Shaping a minibinder against a head decoration protein

A proline on one of the target's strands sits under the first helix of the starting binder, with an alanine and a valine on either side. The target is a head decoration protein from Lactobacillaceae, possibly a single domain of it, and the binder is an 83-residue miniprotein.

Target sequence: MKKQIFGTHDILVDDYNATLIANMVDDPSATADADGQKYLMSGVLLTATKNALTSNNGAEALVPTTDATKAQGILRQDYNVAGGAVPASVIVAGTINLARMDETTRAMYTDDLITALKAVLPRVTVINRD

Starting binder: DRRRRRDSDEELAIARLMRNFYAEQLARGNVTDAVLNNFGNSLGQIERWLEENGDYSDEIEARYLLLRELFREFKRRYRRRRQ

Modelled complex:
């Protein structure tokens, strides 16, 4: 299947009443693909050792997590992190649309994940509308 | 009834973070496909935001224009390597 999915997934429905933070993002534990690229896709849950929301430290990279209880934000758009951490827009509150995510990332949003996510990011609303 | 968007502190913050990061990458000579693609996509997102939200401030526009000039320099250096 052709991989022209990178760079086209802005999952935020609109920025009215949205809360975003600017932060570095990375995936240091990931293995680069066959072409040497490391894609970090919009919709992945992000976490940092120091809480990015309260530490005022945008330079510590947020990294992906599959543990919704650790989520500090959600990646708004796709990035290639093959060269290390990059600046990104990160969603803390607002409405995200699963229909705008790549298929693999969208599949992570099970009912259980969405329920757990509300405990840590209660102002994120998840919809799935085309 | 217009769709009004105010500049948020975040739009200004992301533009500042991008400028600092990409200026450093350029200074280091890190002109790779990954860097060019990230920069171009992020810049395109700001362009779309400006197009959809015509009530933006002069400040966010000025920051965008500086990023656009920086991106043009990246493209020039990238093209030289291909000649």
């Amino acid at each position: 299947m052709k991989k022209q999915i990178f760079g086209t997934h802005d999952i935020l429905v609109d920025d009215y009443n949205a809360t975003l933070i600017a932060n570095m993002v990375d995936d240091p534990s990931a293995t680069a693909d066959a072409d040497g690229q490391k894609y970090l896709m919009s919709g992945v849950l992000l976490t940092a050792t120091k809480n990015a929301l309260t530490s005022n430290n945008g330079a510590e990279a947020l990294v992906p997590t599959t543990d919704a209880t650790k989520a500090q934000g959600i990646l708004r758009q796709d990035y290639n992190v093959a060269g290390g951490a990059v600046p990104a827009s990160v969603i803390v509150a607002g409405t995200i649309n699963l229909a705008r995510m790549d298929e693999t990332t969208r599949a992570m949003y099970t009912d259980d994940l969405i329920t757990a996510l509300k405990a840590v990011l209660p102002r994120v609303t998840v919809i799935n509308r085309d | 009834d217009r769709r009004r968007r105010r500049d948020s502190d975040e739009e200004l913050a992301i533009a500042r973070l991008m400028r600092n990061f990409y200026a450093e990458q350029l200074a280091r000579g890190n002109v790779t496909d990954a860097v060019l693609n990230n920069f171009g996509n992020s810049l395109g997102q700001i362009e779309r935001w400006l197009e959809e939200n015509g009530d933006y401030s002069d400040e966010i526009e000025a920051r965008y224009l500086l990023l656009r000039e920086l991106f043009r320099e990246f493209k020039r250096r990238y093209r030289r390597r291909r000649q």

Every structure here is computed, and each verdict on binding is a prediction drawn from a modelled interface rather than a measurement.

The proline is target P87. Binder helix 1 lies across it and target L20, A22 and M24, while helix 2 runs along a more polar stretch that includes target R76, Q77 and N80. Mutations are always in the binder. Each mutant is made from, and compared with, the best design so far, called the template.

1. Compared with the template, does E10D improve predicted binding? Result: Yes, it improves. In helix 1, binder E10 rests against target L20. Aspartate keeps that contact and adds a hydrogen bond to the L20 backbone, probably because the shorter side chain holds its carboxylate at a better distance. Binder Y22 also comes to touch target P87, while binder E52 moves near the like charge of target D15. E10D joins the template.

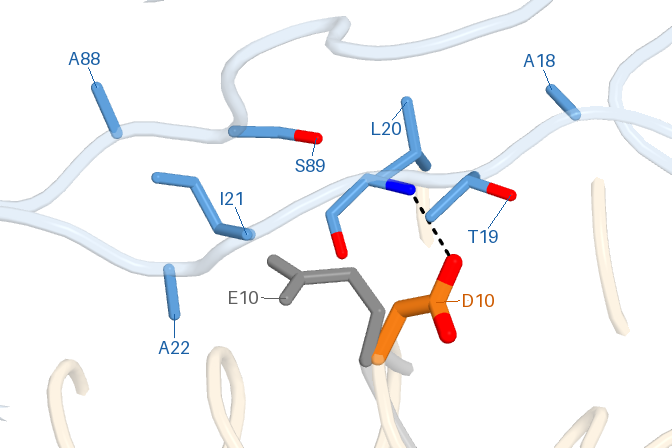
E10D beside target T19, L20 and I21, with the old side chain in gray, the new one in orange and target residues in blue. Dashes in these pictures mark polar contacts in a single prediction; some don't hold up in repeat predictions, and the text doesn't count them.

2. Is I14Q/F21A predicted to be a stronger binder than the template? Result: No, far weaker. Both positions are in helix 1, where binder I14 lies against target A22, P87 and A88, and binder F21 covers target M24, V86 and P87. The mutant cannot be placed reliably on the target. Making one side chain polar and trimming the other plausibly strips the cover from this nonpolar patch, but the pair does not show how much each matters.

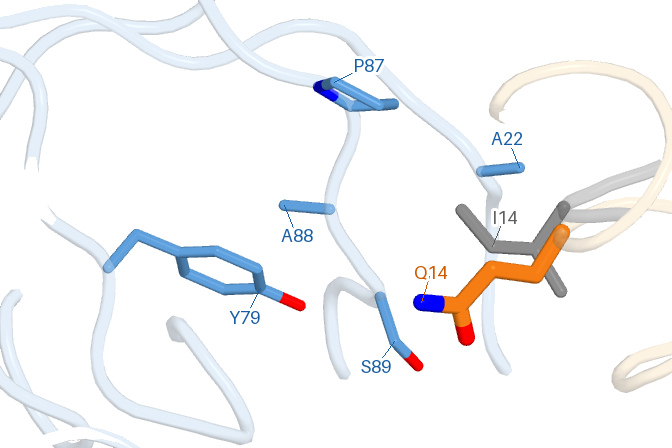
I14Q with target A22, P87 and A88.

3. Would A34T disrupt binding in the model? Result: Yes, predicted binding weakens. Binder A34, in helix 2, touches target N80 in a loop, and so does the threonine. Farther along the helix, binder Q45 loses contact with target R76. The branched side chain may nudge the helix, though the local contacts offer no clear explanation.

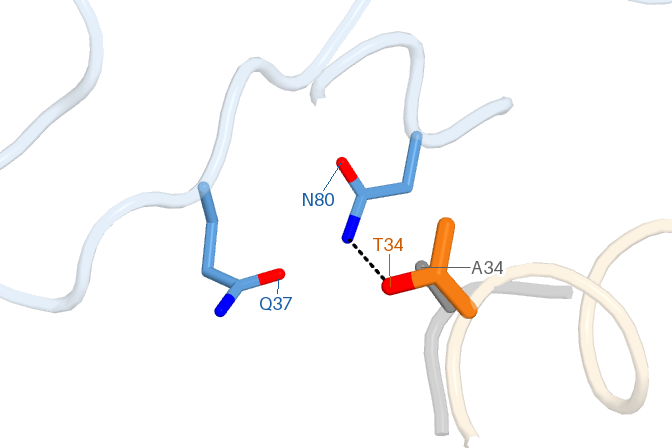
A34T with target Q37 and N80.

4. Is D10E/N37E a predicted upgrade? Result: No, a downgrade. In helix 2, binder N37 only grazes target F6, and its glutamate replacement makes a hydrogen bond to target N80. However, restoring glutamate at binder position 10 forfeits the hydrogen bond to the target L20 backbone, and binder Q45 slips off target R76. The decline fits the preference for aspartate in mutant 1, but the separate effect of N37E is unknown.

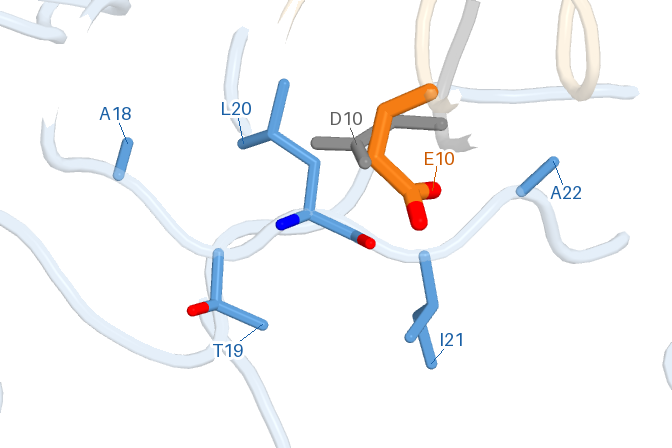
D10E with target T19, L20 and I21.

5. Does L17F/A34L tend to improve or spoil predicted binding? Result: It spoils it badly. Binder L17, in helix 1, nestles among target A22, N23, M24 and P87, and binder A34 meets target N80. With both enlarged, the model finds no dependable binding arrangement. Crowding at either spot could be responsible.

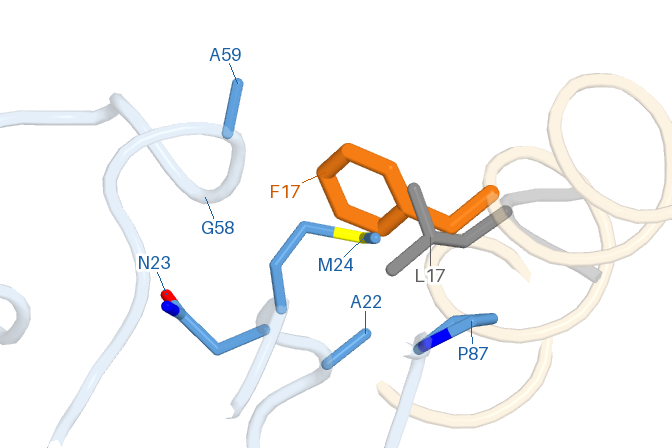
L17F with target A22, N23, M24 and P87.

6. Which direction does predicted affinity move with L17F alone? Result: Sharply downward. The snug fit of binder L17 against target A22, N23, M24 and P87 again gives way to an uncertain placement. L17F is therefore enough to produce a loss like that of mutant 5, and A34L remains unjudged. Both leucine and phenylalanine are hydrophobic, so the likely problem is shape, with too little room for a rigid ring.

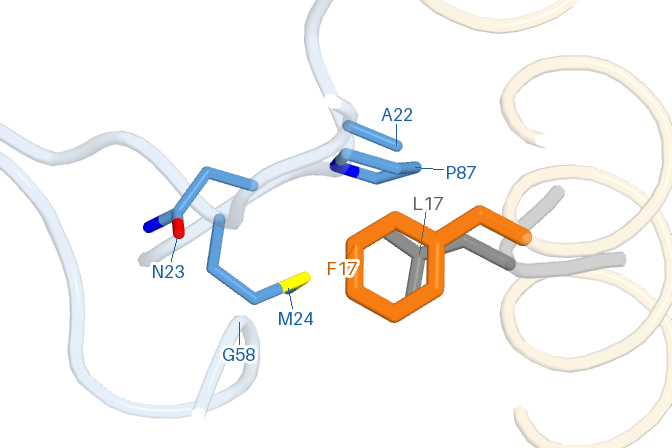
L17F with target A22, N23, M24, G58 and P87.

7. Does N41T bind better than the template in the model? Result: Yes, predicted binding improves. In the template, binder N41 of helix 2 only brushes target F6, G7 and Q77. Threonine settles against target Q77 and Y79, where its methyl group may offer a better surface than the amide does. Nearby, binder N38 gains contact with Y79, binder S42 forms a hydrogen bond to it, and binder Q45 forms one to target S89. Binder M18 loses contact with target P87, and Q45 gives up a hydrogen bond to target D10, but the closer fit around Y79 seems to outweigh these losses. N41T is carried forward.

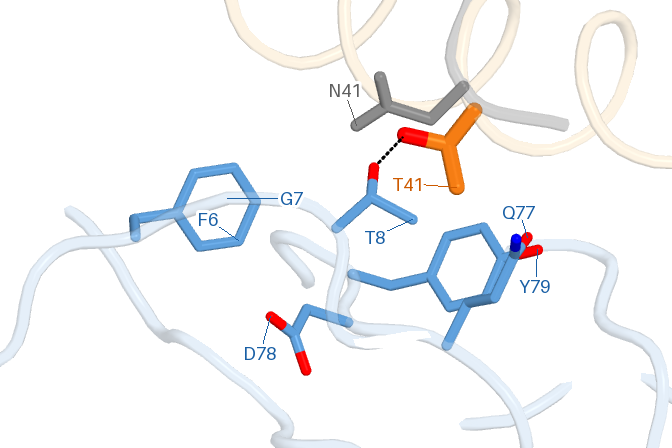
N41T with target F6, G7, Q77 and Y79.

8. Is S42N expected to bind more strongly than the template? Result: No, more weakly. Binder S42, in helix 2, makes a hydrogen bond to target Y79. Asparagine keeps that bond, leans against Y79 and adds another bond to the target P87 backbone. These extra contacts do not explain the decline, although fitting and burying a larger amide may carry a cost.

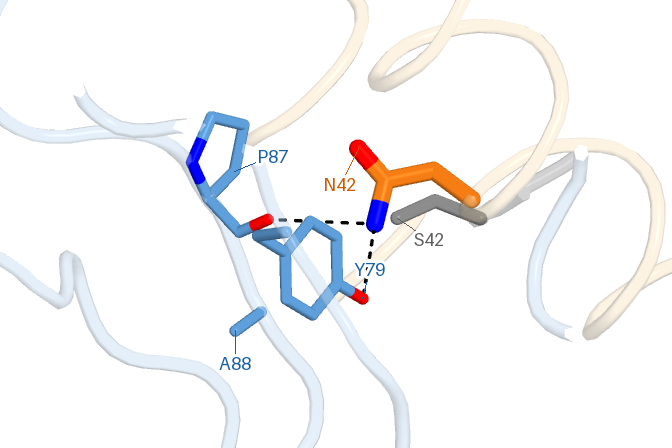
S42N with target Y79, P87 and A88.

9. Would F21A disrupt predicted binding? Result: Yes, severely. The ring of binder F21 spans target M24, V86 and P87, and with only a methyl group left there, the binder has no trustworthy position on the target. Losing that hydrophobic cover is the likely cause. F21A alone can thus account for a loss like that of mutant 2, which leaves the effect of I14Q open.

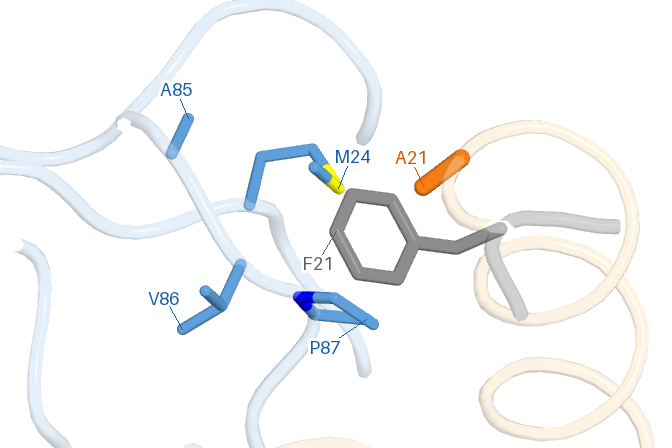
F21A with target M24, V86 and P87.

10. Is F21Q an upgrade in the model? Result: No, a steep downgrade. Glutamine has more reach than alanine, yet the contacts of binder F21 with target M24, V86 and P87 again dissolve into an unreliable arrangement. Together, the two replacements suggest that this patch needs a side chain that is both large and nonpolar.

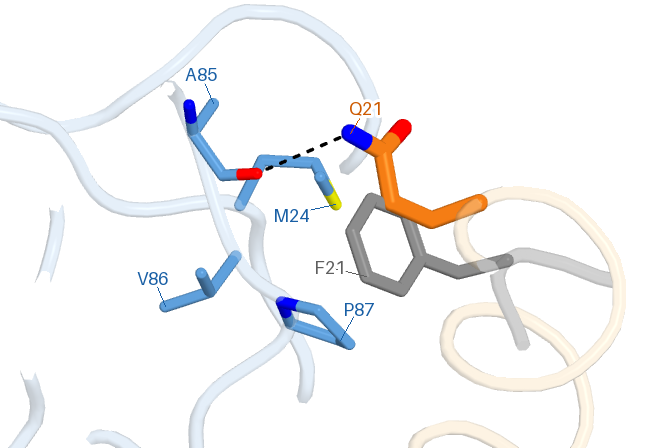
F21Q with target M24, A85, V86 and P87.

11. Does N38I tend to help or harm predicted binding? Result: It harms it greatly. Binder N38, in helix 2, lies against target Y79 and N80 and makes a hydrogen bond to the N80 backbone. Isoleucine cannot make that bond, and it ends up on target G83, G84 and V86 as the whole binder shifts. Binder D10 trades its bond to the target L20 backbone for pairings with target R76 and S89, and binder I14 leaves target P87. The asparagine's amide appears to help hold the binder in register.

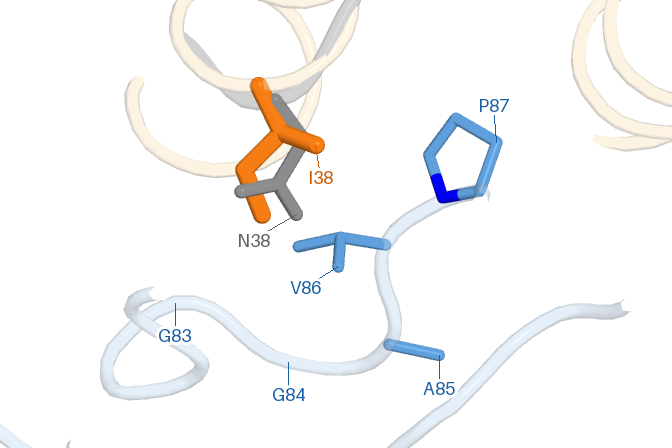
N38I with target G83, G84 and V86, the old binder laid onto the new pose.

12. Which way does predicted affinity move with I14F? Result: Upward. Binder I14 touches target A22, P87 and A88, and phenylalanine keeps those contacts while extending to target S89. The broader ring probably covers more of this strand surface. Position 14 seems to have spare room that position 17, one helical turn away, lacks. I14F enters the template.

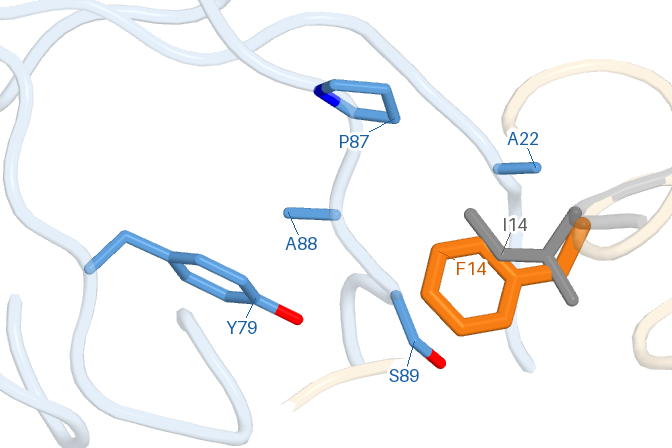
I14F with target A22, P87, A88 and S89.

13. Compared with the template, does R2V improve predicted binding? Result: No, it is on a par. Binder position 2 lies at the start of helix 1, and neither arginine nor valine makes lasting contact with the target. That is presumably why removing the charge matters so little. The template keeps R2.

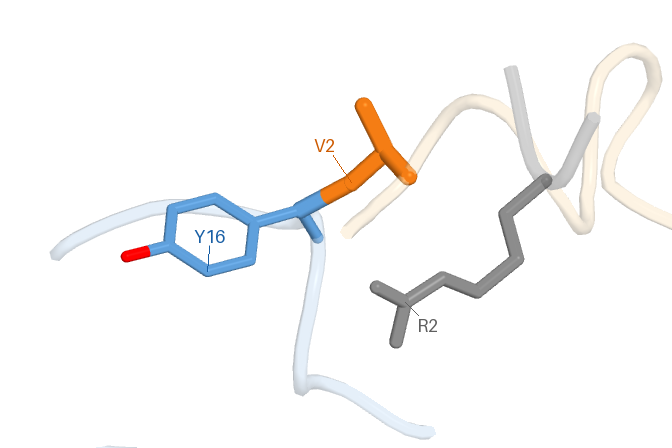
R2V with target Y16, the old binder laid onto the new pose.

14. Is Q45W predicted to be a stronger binder than the template? Result: No, much weaker. Binder Q45, in helix 2, rests on target R76 and makes a hydrogen bond to target Q77. Tryptophan touches both and reaches target L20, but the hydrogen bond disappears. Binder D10 also loses its bond to the L20 backbone, and binder T41 parts from target Y79. The bulky indole seems to unseat useful contacts on both helices.

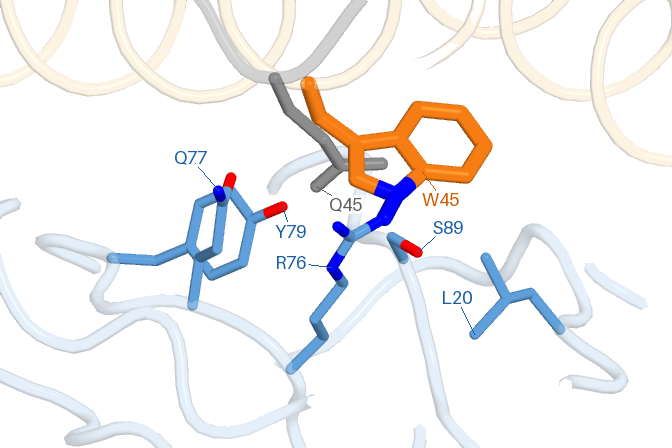
Q45W with target L20, R76 and Q77.

15. Would A34G disrupt binding in the model? Result: No, predicted binding looks undisturbed. Binder A34 touches target N80, while glycine hardly reaches it. The methyl group apparently contributes little, and the loss with threonine suggests that this spot tolerates shrinking better than added bulk. The template keeps A34.

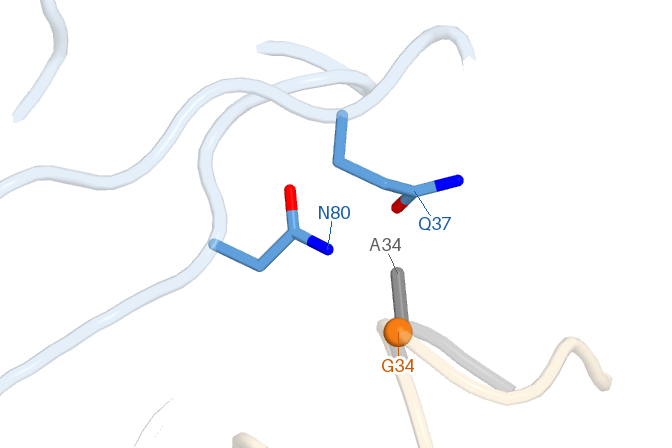
A34G with target Q37 and N80.

16. Is E11H/Q45E a predicted upgrade? Result: Yes, an upgrade. In helix 1, binder E11 only skims target L20 and R76, whereas histidine makes a hydrogen bond to target D15. At binder position 45, glutamate keeps the glutamine's contact with R76 and its bond to target Q77, and adds a salt bridge to R76 and a hydrogen bond to target S89. It also sits near the like charge of D15, though binder E52 no longer does. Better matching of charges and polar groups is a plausible reason for the gain, but neither mutation is tested alone. Both are kept.

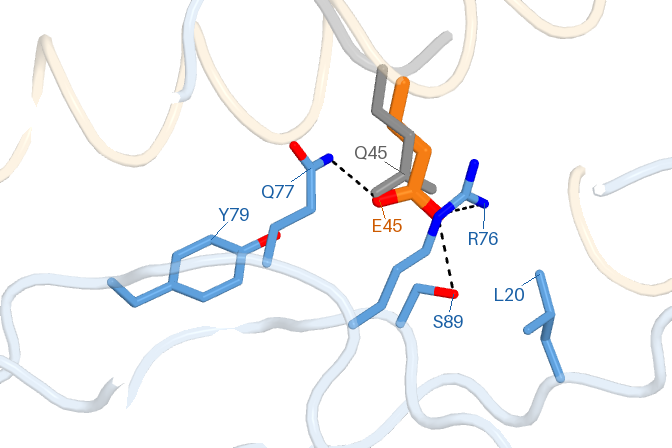
Q45E with target R76, Q77 and S89.

The best design overall is mutant 16, which carries E10D/E11H/I14F/N41T/Q45E. Its predicted binding is far better than that of the starting binder, and its interface is modelled with confidence.

Final binder: DRRRRRDSDDHLAFARLMRNFYAEQLARGNVTDAVLNNFGTSLGEIERWLEENGDYSDEIEARYLLLRELFREFKRRYRRRRQ

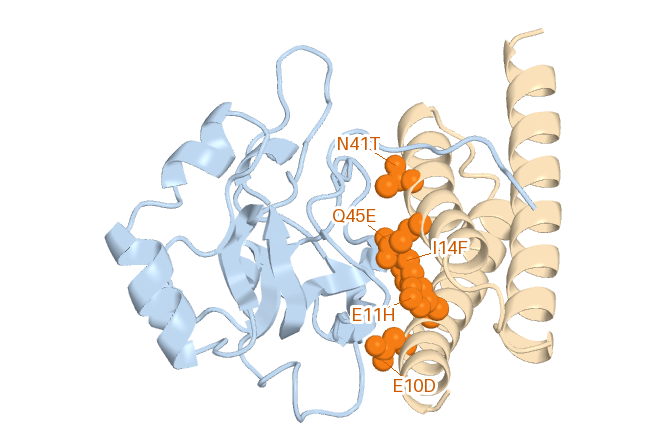
The whole final complex, with the target in pale blue, the binder in pale orange and the side chains that differ from the start as orange spheres.

The predictions favor a well-fitted hydrophobic face on binder helix 1, wrapped around target P87. It takes an aromatic ring at position 14 over target A22, A88 and S89, leucine at 17, and a large nonpolar side chain such as phenylalanine at 21 over target M24 and V86. At its edge, a short aspartate at binder position 10 reaches the target L20 backbone.

On helix 2, they favor compact polar side chains: asparagine at 38 for the target N80 backbone, threonine at 41 against target Q77 and Y79, and serine at 42 for Y79. Glutamate at 45, facing target R76, is favored as a pair with histidine at 11, facing target D15. Binder position 34 is best left small, and position 2 appears to matter little.

The changes to avoid, by these predictions, are phenylalanine at binder position 17, a small or polar residue at 21, isoleucine in place of the amide at 38, and added bulk at 34, 42 or 45. Extra contacts alone do not ensure better predicted binding, especially when they displace existing hydrogen bonds.